Shaping a minibinder against a Bacillota peptidoglycan binding-like domain

The surface covered by this binder ran across short helices and loops, mixing charged side chains with exposed hydrophobic ones, and continued onto a long, greasy helix near the C-terminus. It belongs to a peptidoglycan binding-like domain-containing protein from a Bacillota bacterium. All structures and outcomes here were computed, and none was measured in an assay.

Target sequence: MPNTVTTPKPIIMRGDEGIFVNNLQTMLTELGYDPGPIDSMFGLQTEHAVKSFQADWGLIIDGIVNQRTWDALDRAMAGQPPPLGVVEWIKAHKLLTGALVGLGILGTYLVVKK

Starting binder, 77 residues in three helices: QLELSPAQAAFLEDRLDYGEEYDDNEENREEYFEDIRRRKGDPNYEPTEEEKRRAAEWFAREKAAFERRFAAFLASL

Predicted complex (target, then binder):
């Protein structure tokens, strides 16, 4: 059984250090994200790798590794696909799917934001 | 521009704002170098030219990866 421990993992974020940060950085690297060096220091590169993972897994993109993010990391390490990828998330939210089909909205938004 | 619901707008803004964090600019570079200073234990550490080059490469690589993910997202609609 891949998870026999019931103790929740700590919430970790930018500025934290230690073994859980090291474990996080190792996981992110194995999953194909770039957390920077595996140095047990939760820096900018590790924060951005977490955000990239959160984006791919449909989580809130806050760079904070809470229990939901840990659970997703554990599932990803076990070889599970994201439970609802961006495509599947959109299908589950039919109203947003209609808006996103109008690609001009996103293109206009990006141009304005630049 | 078409109107989006607040939830739709927040979702898209979250993804778009995340990408701006990879822009290679003075502010983002200083955040990058702050990590180096933490690793060295020296808040006044001056990055080497190699470290500056590595920063530029990281920003470029990660921005390109973000753009590929975002394009793939748009294509999946």
């Amino acid at each position: 059984m891949p998870n026999t421990v019931t103790t929740p993992k700590p919430i970790i974020m930018r500025g934290d250090e230690g073994i859980f940060v090291n474990n996080l950085q190792t996981m992110l690297t194995e999953l194909g994200y770039d957390p920077g060096p595996i140095d047990s220091m939760f820096g900018l590169q590790t924060e951005h790798a977490v955000k990239s993972f959160q984006a791919d897994w449909g989580l809130i993109i806050d760079g904070i590794v809470n229990q939901r993010t840990w659970d997703a990391l554990d599932r990803a390490m076990a070889g599970q696909p994201p439970p609802l990828g961006v495509v599947e998330w959109i299908k589950a939210h039919k109203l947003l799917t209609g808006a996103l089909v109008g690609l001009g909205i996103l293109g206009t938004y990006l141009v304005v934001k630049k | 521009q078409l109107e989006l619901s607040p939830a739709q707008a927040a979702f898209l803004e979250d993804r778009l704002d995340y990408g701006e964090e990879y822009d290679d600019n003075e502010e983002n570079r200083e955040e990058y170098f702050e990590d180096i200073r933490r690793r060295k234990g020296d808040p006044n550490y001056e990055p080497t030219e190699e470290e500056k080059r590595r920063a530029a490469e990281w920003f470029a690589r990660e921005k390109a990866a973000f753009e590929r993910r975002f394009a793939a997202f748009l294509a999946s609609l």

Each variant was compared with the parent, the best design up to that point. Mutations always refer to the binder.

1. Asp14→Tyr was predicted to boost binding. In the first helix, both the old and new side chains lay against the target's Ile61, but an aromatic ring probably suited that hydrophobic neighbor better than a carboxylate did. The binder shifted and lost a few contacts elsewhere. This variant became the parent.

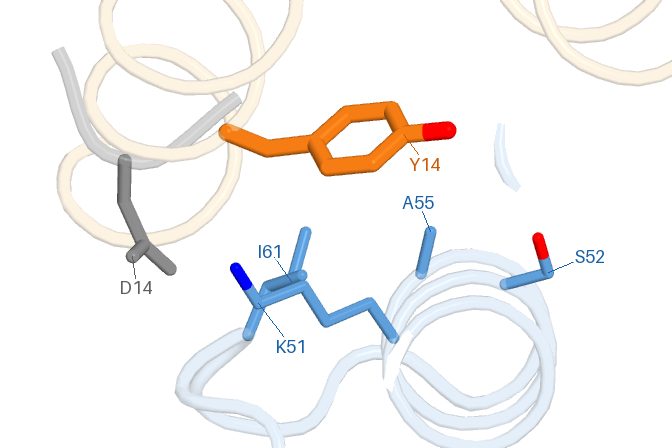
Asp14→Tyr near target Lys51, Ser52, Ala55 and Ile61, with the old side chain overlaid in gray, the new one in orange and target residues in blue. Each close-up shows one of several predicted models, with close polar atoms joined by dashes; the discussion ignores those that don't recur across predictions.

2. Phe11→Arg + Arg15→Trp + Tyr22→Leu + Asp23→Ile gave a far better predicted binder. Arg15 had made no lasting contact, whereas Trp15 settled onto the target's Ala55 and Ile61. Leu22 took over the tyrosine's packing against target His48, while Arg11 and Ile23 found no steady partner. Binder Tyr14 also reached target Ile60 and Asp62. Fuller coverage of this largely hydrophobic patch may explain the gain, though no mutation was tested alone. All four were carried forward.

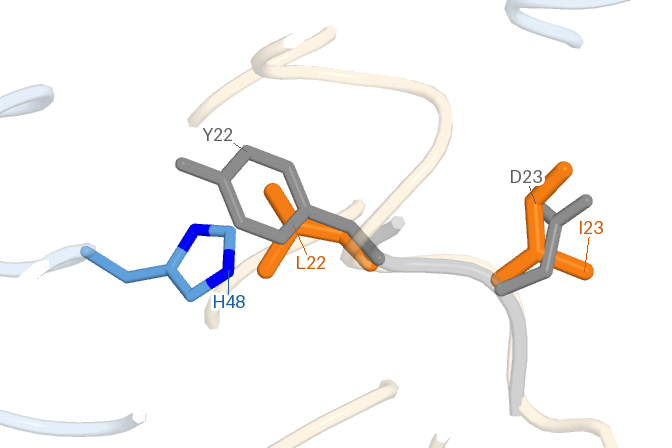
Tyr22→Leu and Asp23→Ile, shown with target His48.

3. Leu12→Arg + Tyr14→Phe + Glu31→Leu left predicted binding about the same. Phe14 kept the tyrosine's contacts with target Ile60, Ile61 and Asp62, suggesting that the ring mattered more than its hydroxyl. Position 12 stayed out of contact, and Leu31, in the second helix, gave up a salt bridge to target Arg14 at no evident net cost. The parent was retained.

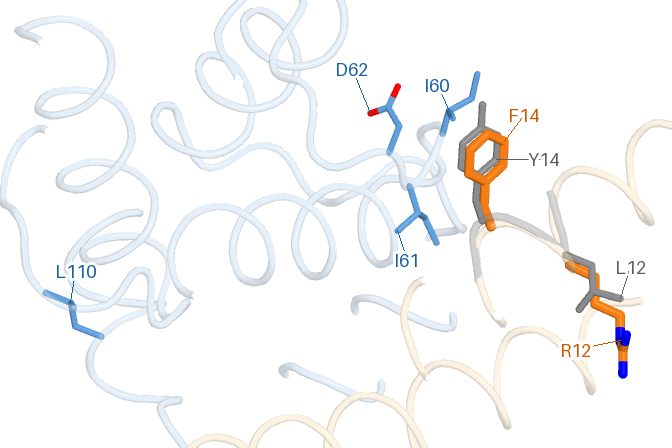
Tyr14→Phe and Leu12→Arg, with target Ile60, Ile61, Asp62 and Leu110.

4. Arg11→Trp + Trp15→Ile + Ala64→Glu was predicted to diminish binding sharply. Ile15 lost the tryptophan's hold on target Ala55 and Ile61, and the new Trp11 only grazed Ile61. Position 64 touched nothing before or after. The smaller side chain at 15 was a plausible cause, since it left that patch less covered.

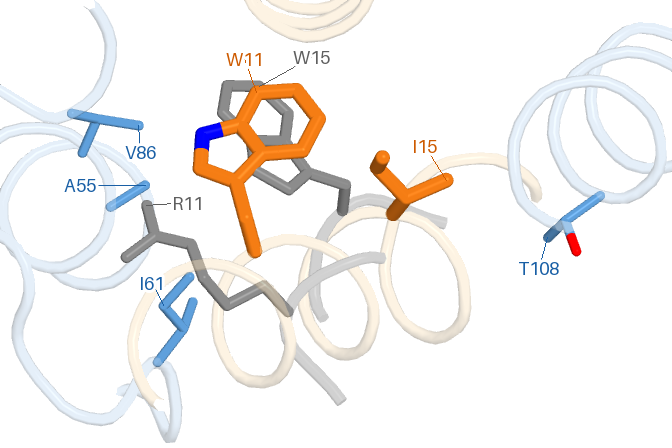
Arg11→Trp and Trp15→Ile, with target Ala55, Ile61, Val86 and Thr108.

5. Glu21→Tyr made a much poorer predicted binder. The glutamate, in the first helix, had formed a salt bridge with target Lys51 and a hydrogen bond with His48, despite lying near the negative Glu47. With tyrosine, the complex could not be modelled with confidence. A bulky, neutral ring apparently could not stand in for that charge pairing.

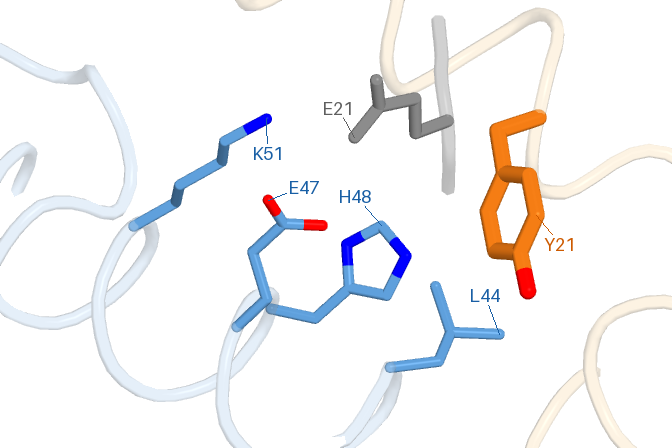
Glu21→Tyr beside target Leu44, Glu47, His48 and Lys51.

6. With Leu22→Gln + Glu31→Gln + Ala72→Tyr, predicted binding diminished. The polar Gln22 lost the leucine's packing on target His48, and neutral Gln31 lost the salt bridge to target Arg14. Tyr72, in the third helix, merely brushed target Thr97. Since variant 3 had tolerated losing that same bridge, position 22 was the likelier cause.

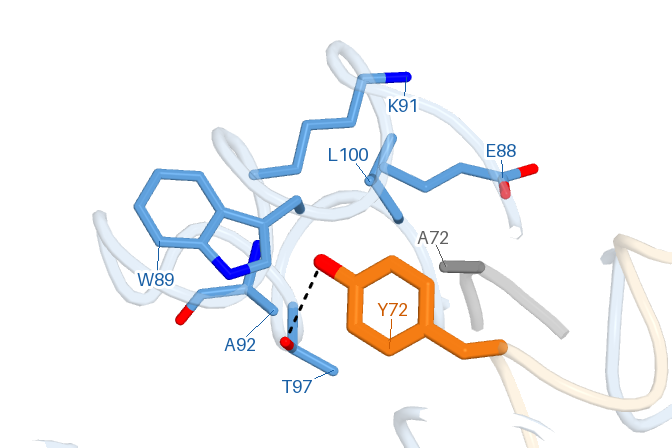
Ala72→Tyr among target Glu88, Trp89, Lys91, Ala92, Thr97 and Leu100.

7. Asp35→Asn was predicted to diminish binding greatly. From the second helix, the aspartate had nestled against target Gly43 and Leu44 and hydrogen-bonded to the Leu44 backbone. The asparagine variant had no reliable docked position. Because the two residues are nearly the same size, the charge probably mattered: a carboxylate is a strong acceptor for a backbone NH, and this one had also paired with target Arg14 in the starting design.

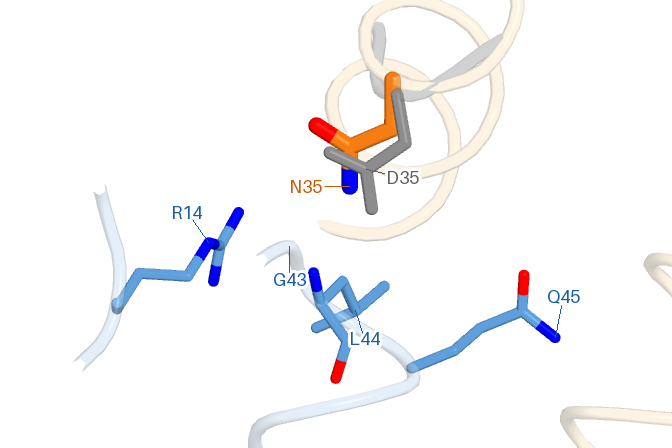
Asp35→Asn overlaid on the parent's pose, with target Arg14, Gly43, Leu44 and Gln45.

8. Tyr18→Met + Glu20→Lys + Glu34→Ala yielded a better predicted binder. Met18 gave up the tyrosine's contacts with target Ser52 and Ile61, lying instead against His48 and Lys51. Where Glu20 had lacked a partner, Lys20 rested on target Leu110 and Lys113, presumably through its long hydrocarbon stem. Position 34 stayed out of contact. As the binder shifted, its Arg11 gained hydrogen bonds to the backbone of target Ala55 and Leu59. The credit could not be divided, and all three mutations passed into the new parent.

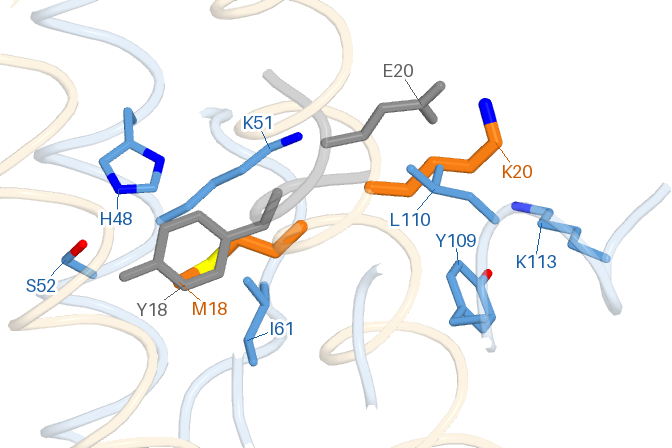
Tyr18→Met and Glu20→Lys, with target His48, Lys51, Ser52, Ile61, Tyr109, Leu110 and Lys113.

9. Leu16→Glu + Glu21→Asp + Leu22→Glu + Glu62→Asp produced a far poorer predicted binder. Swapping the leucines for charged residues removed packing on target Tyr109 and His48. Asp21 kept its charge but lost the bridge to target Lys51, probably because it was one carbon too short. The binder's Asp62 gained a hydrogen bond to His48, which evidently did not compensate.

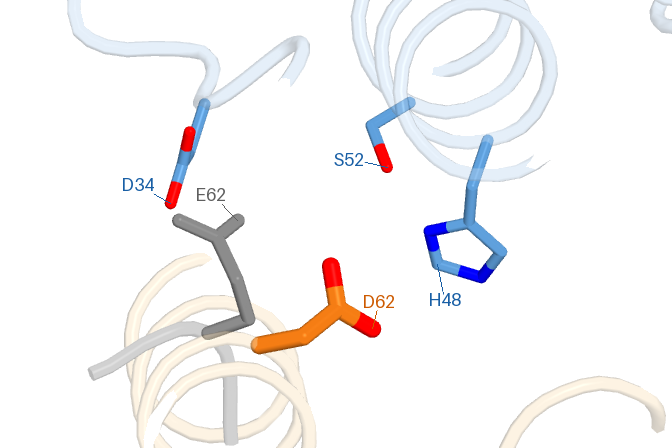
Glu62→Asp near target Asp34, His48 and Ser52.

10. Glu21→Met + Asp24→Asn + Arg61→Ala was predicted to diminish binding. Met21 fitted against target Leu44, Glu47, His48 and Lys51, but could not pair with the lysine's charge. Ala61, in the third helix, dropped a second salt bridge, to target Asp34, while position 24 remained out of contact. The extra packing seemed a poor trade for the two ion pairs.

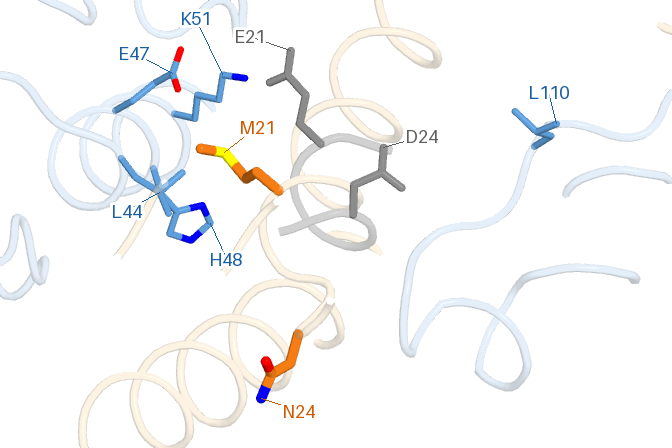
Glu21→Met and Asp24→Asn, with target Leu44, Glu47, His48, Lys51 and Leu110.

11. Ser76→Ala made a poorer predicted binder. Near the binder's C-terminus, the serine had only skimmed target Glu88, whereas the alanine packed against Ile90. That local change did not explain the result. The binder also moved, losing contacts that included the hydrogen bond from its Arg11 to target Ala55.

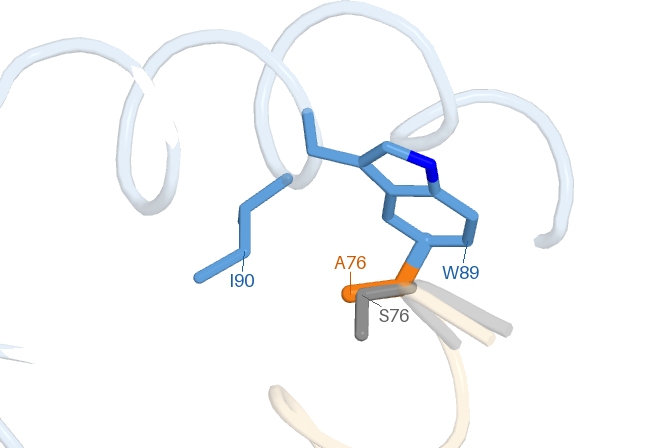
Ser76→Ala near target Trp89 and Ile90.

12. Predicted binding diminished steeply with Phe59→Tyr + Lys63→Arg + Arg68→Gly + Phe73→Leu. None of these third-helix positions had held the target firmly, and only Leu73 gained a contact, with target Ile90. Elsewhere, binder Trp58 lost its hydrogen bond to the backbone of target Asp34. The contacts offered little explanation, although glycine may have loosened the helix.

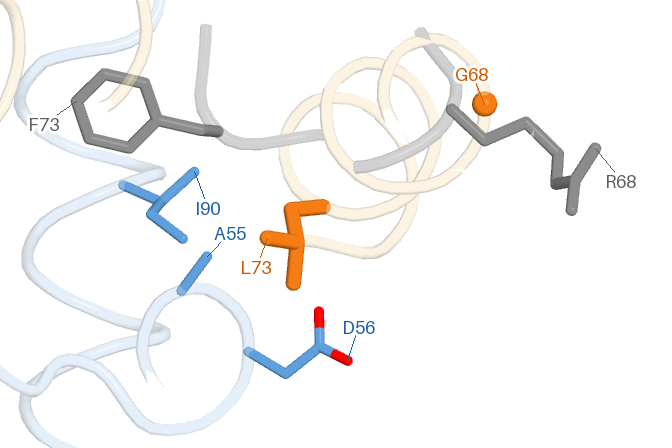
Phe73→Leu and Arg68→Gly, with target Ala55, Asp56 and Ile90.

13. Glu27→Ala + Arg39→Trp + Phe59→Glu + Ser76→Leu was a much poorer predicted binder. No trustworthy complex emerged. Of the four original residues, only Arg39, in the second helix, had been firmly engaged, lying on target Met41 and forming a salt bridge with target Asp39. Tryptophan could not supply that charge, and a glutamate in place of Phe59 may also have disturbed the binder's fold.

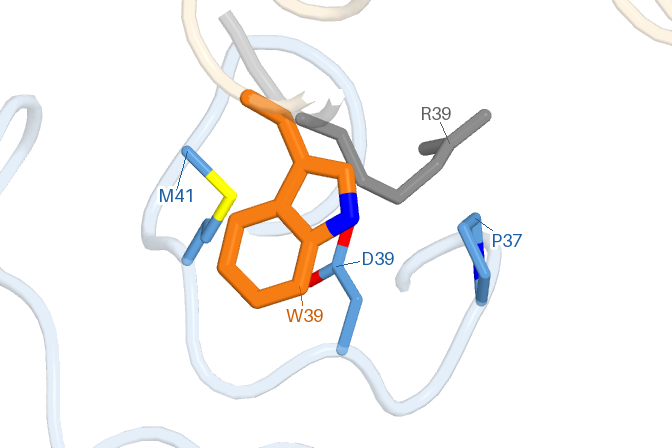
Arg39→Trp overlaid on the parent's pose, with target Pro37, Asp39 and Met41.

14. Trp15→Val + Asp17→Tyr + Asp35→Trp + Arg39→Ser was predicted to diminish binding severely. The binder's placement became uncertain. In the parent, Trp15 had covered target Ala55 and Ile61, and Asp17 had bonded to target Tyr109 and Lys113. Asp35 and Arg39 had formed salt bridges with target Arg14 and Asp39, respectively. With a large ring and three charges removed together, no single loss could be blamed.

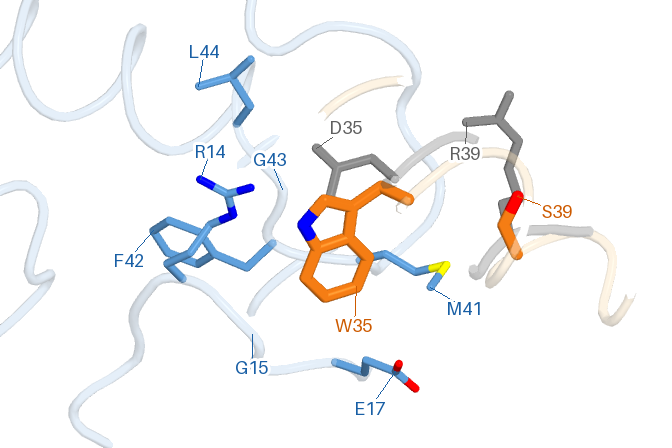
Asp35→Trp and Arg39→Ser overlaid on the parent's pose, with target Arg14, Glu17, Met41, Gly43 and Leu44.

15. Leu22→Asn + Arg69→Lys + Ala72→Leu + Ala75→Pro gave a far poorer predicted binder. It docked in a different arrangement. Asn22 lost contact with target His48, as glutamine and glutamate had. Lys69 preserved the arginine's salt bridge to target Asp56 but not its packing, and Leu72 only grazed target Val87. Pro75 touched nothing, though proline could have distorted the end of the third helix.

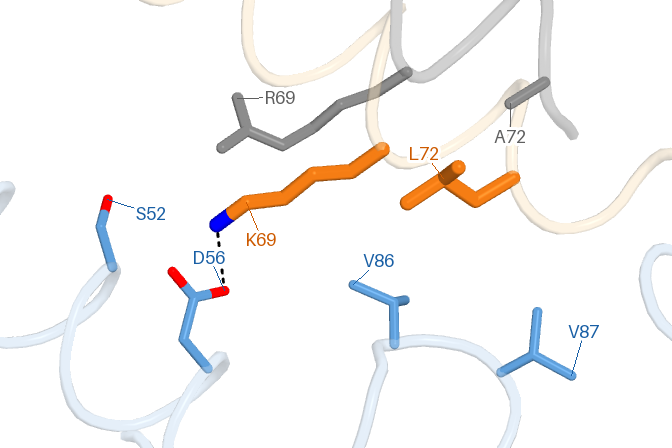
Arg69→Lys and Ala72→Leu, with target Ser52, Asp56, Val86 and Val87.

16. Glu27→Ser + Arg39→Met + Phe73→Leu was predicted to diminish binding drastically. Modelling gave no dependable pose. Neither Glu27 nor Phe73 had been in steady contact, which pointed to the loss of Arg39's bridge to target Asp39. All three replacements tried at binder position 39 removed the positive charge and fared badly, but each came with other mutations.

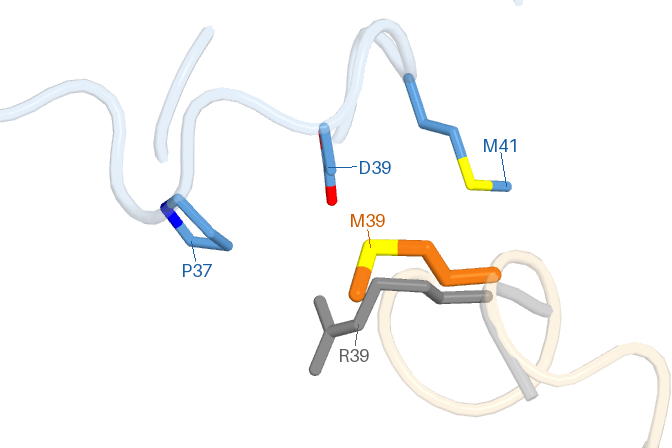
Arg39→Met overlaid on the parent's pose, with target Pro37, Asp39 and Met41.

The best design overall was variant 8, a far better predicted binder than the start, with a confidently modelled interface. It carried Phe11→Arg + Asp14→Tyr + Arg15→Trp + Tyr18→Met + Glu20→Lys + Tyr22→Leu + Asp23→Ile + Glu34→Ala.

Its sequence: QLELSPAQAARLEYWLDMGKELIDNEENREEYFADIRRRKGDPNYEPTEEEKRRAAEWFAREKAAFERRFAAFLASL

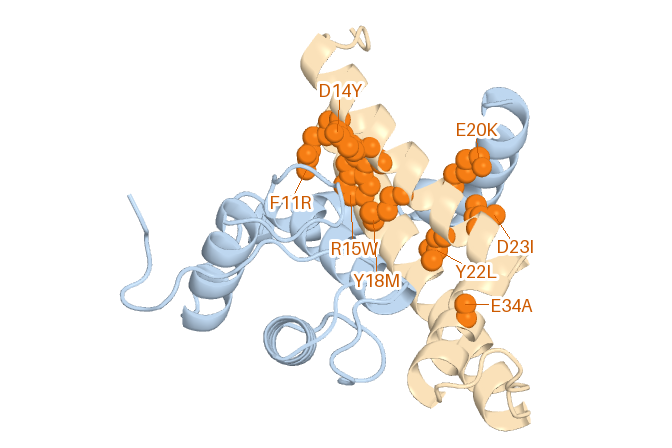
The final complex, with the target in pale blue, the binder in pale orange and side chains that differ from the start as orange spheres.

Against this target, the predictions favor a first helix rich in nonpolar contacts: an aromatic ring at binder position 14 for target Ile60 and Ile61, tryptophan at 15 for Ala55 and Ile61, and methionine at 18 and leucine at 22 around His48. In the best design, binder Leu16, Lys20 and Ile23 also covered the target's long hydrophobic helix, while Arg11 bonded to the target backbone.

They also favor well-placed charges. The clearest cases, each tested by a single mutation, were binder Glu21 facing target Lys51 and binder Asp35 at the target's Leu44 backbone and Arg14. Support for binder Arg39 opposite target Asp39, and Arg61 opposite target Asp34, came only from combined mutations.

The predictions argue against neutralizing those charges, shortening Glu21, shrinking Trp15, or putting glutamine, asparagine or glutamate at 22. They also give no reason to chase target Ile90, since every variant that gained that contact was a poorer predicted binder.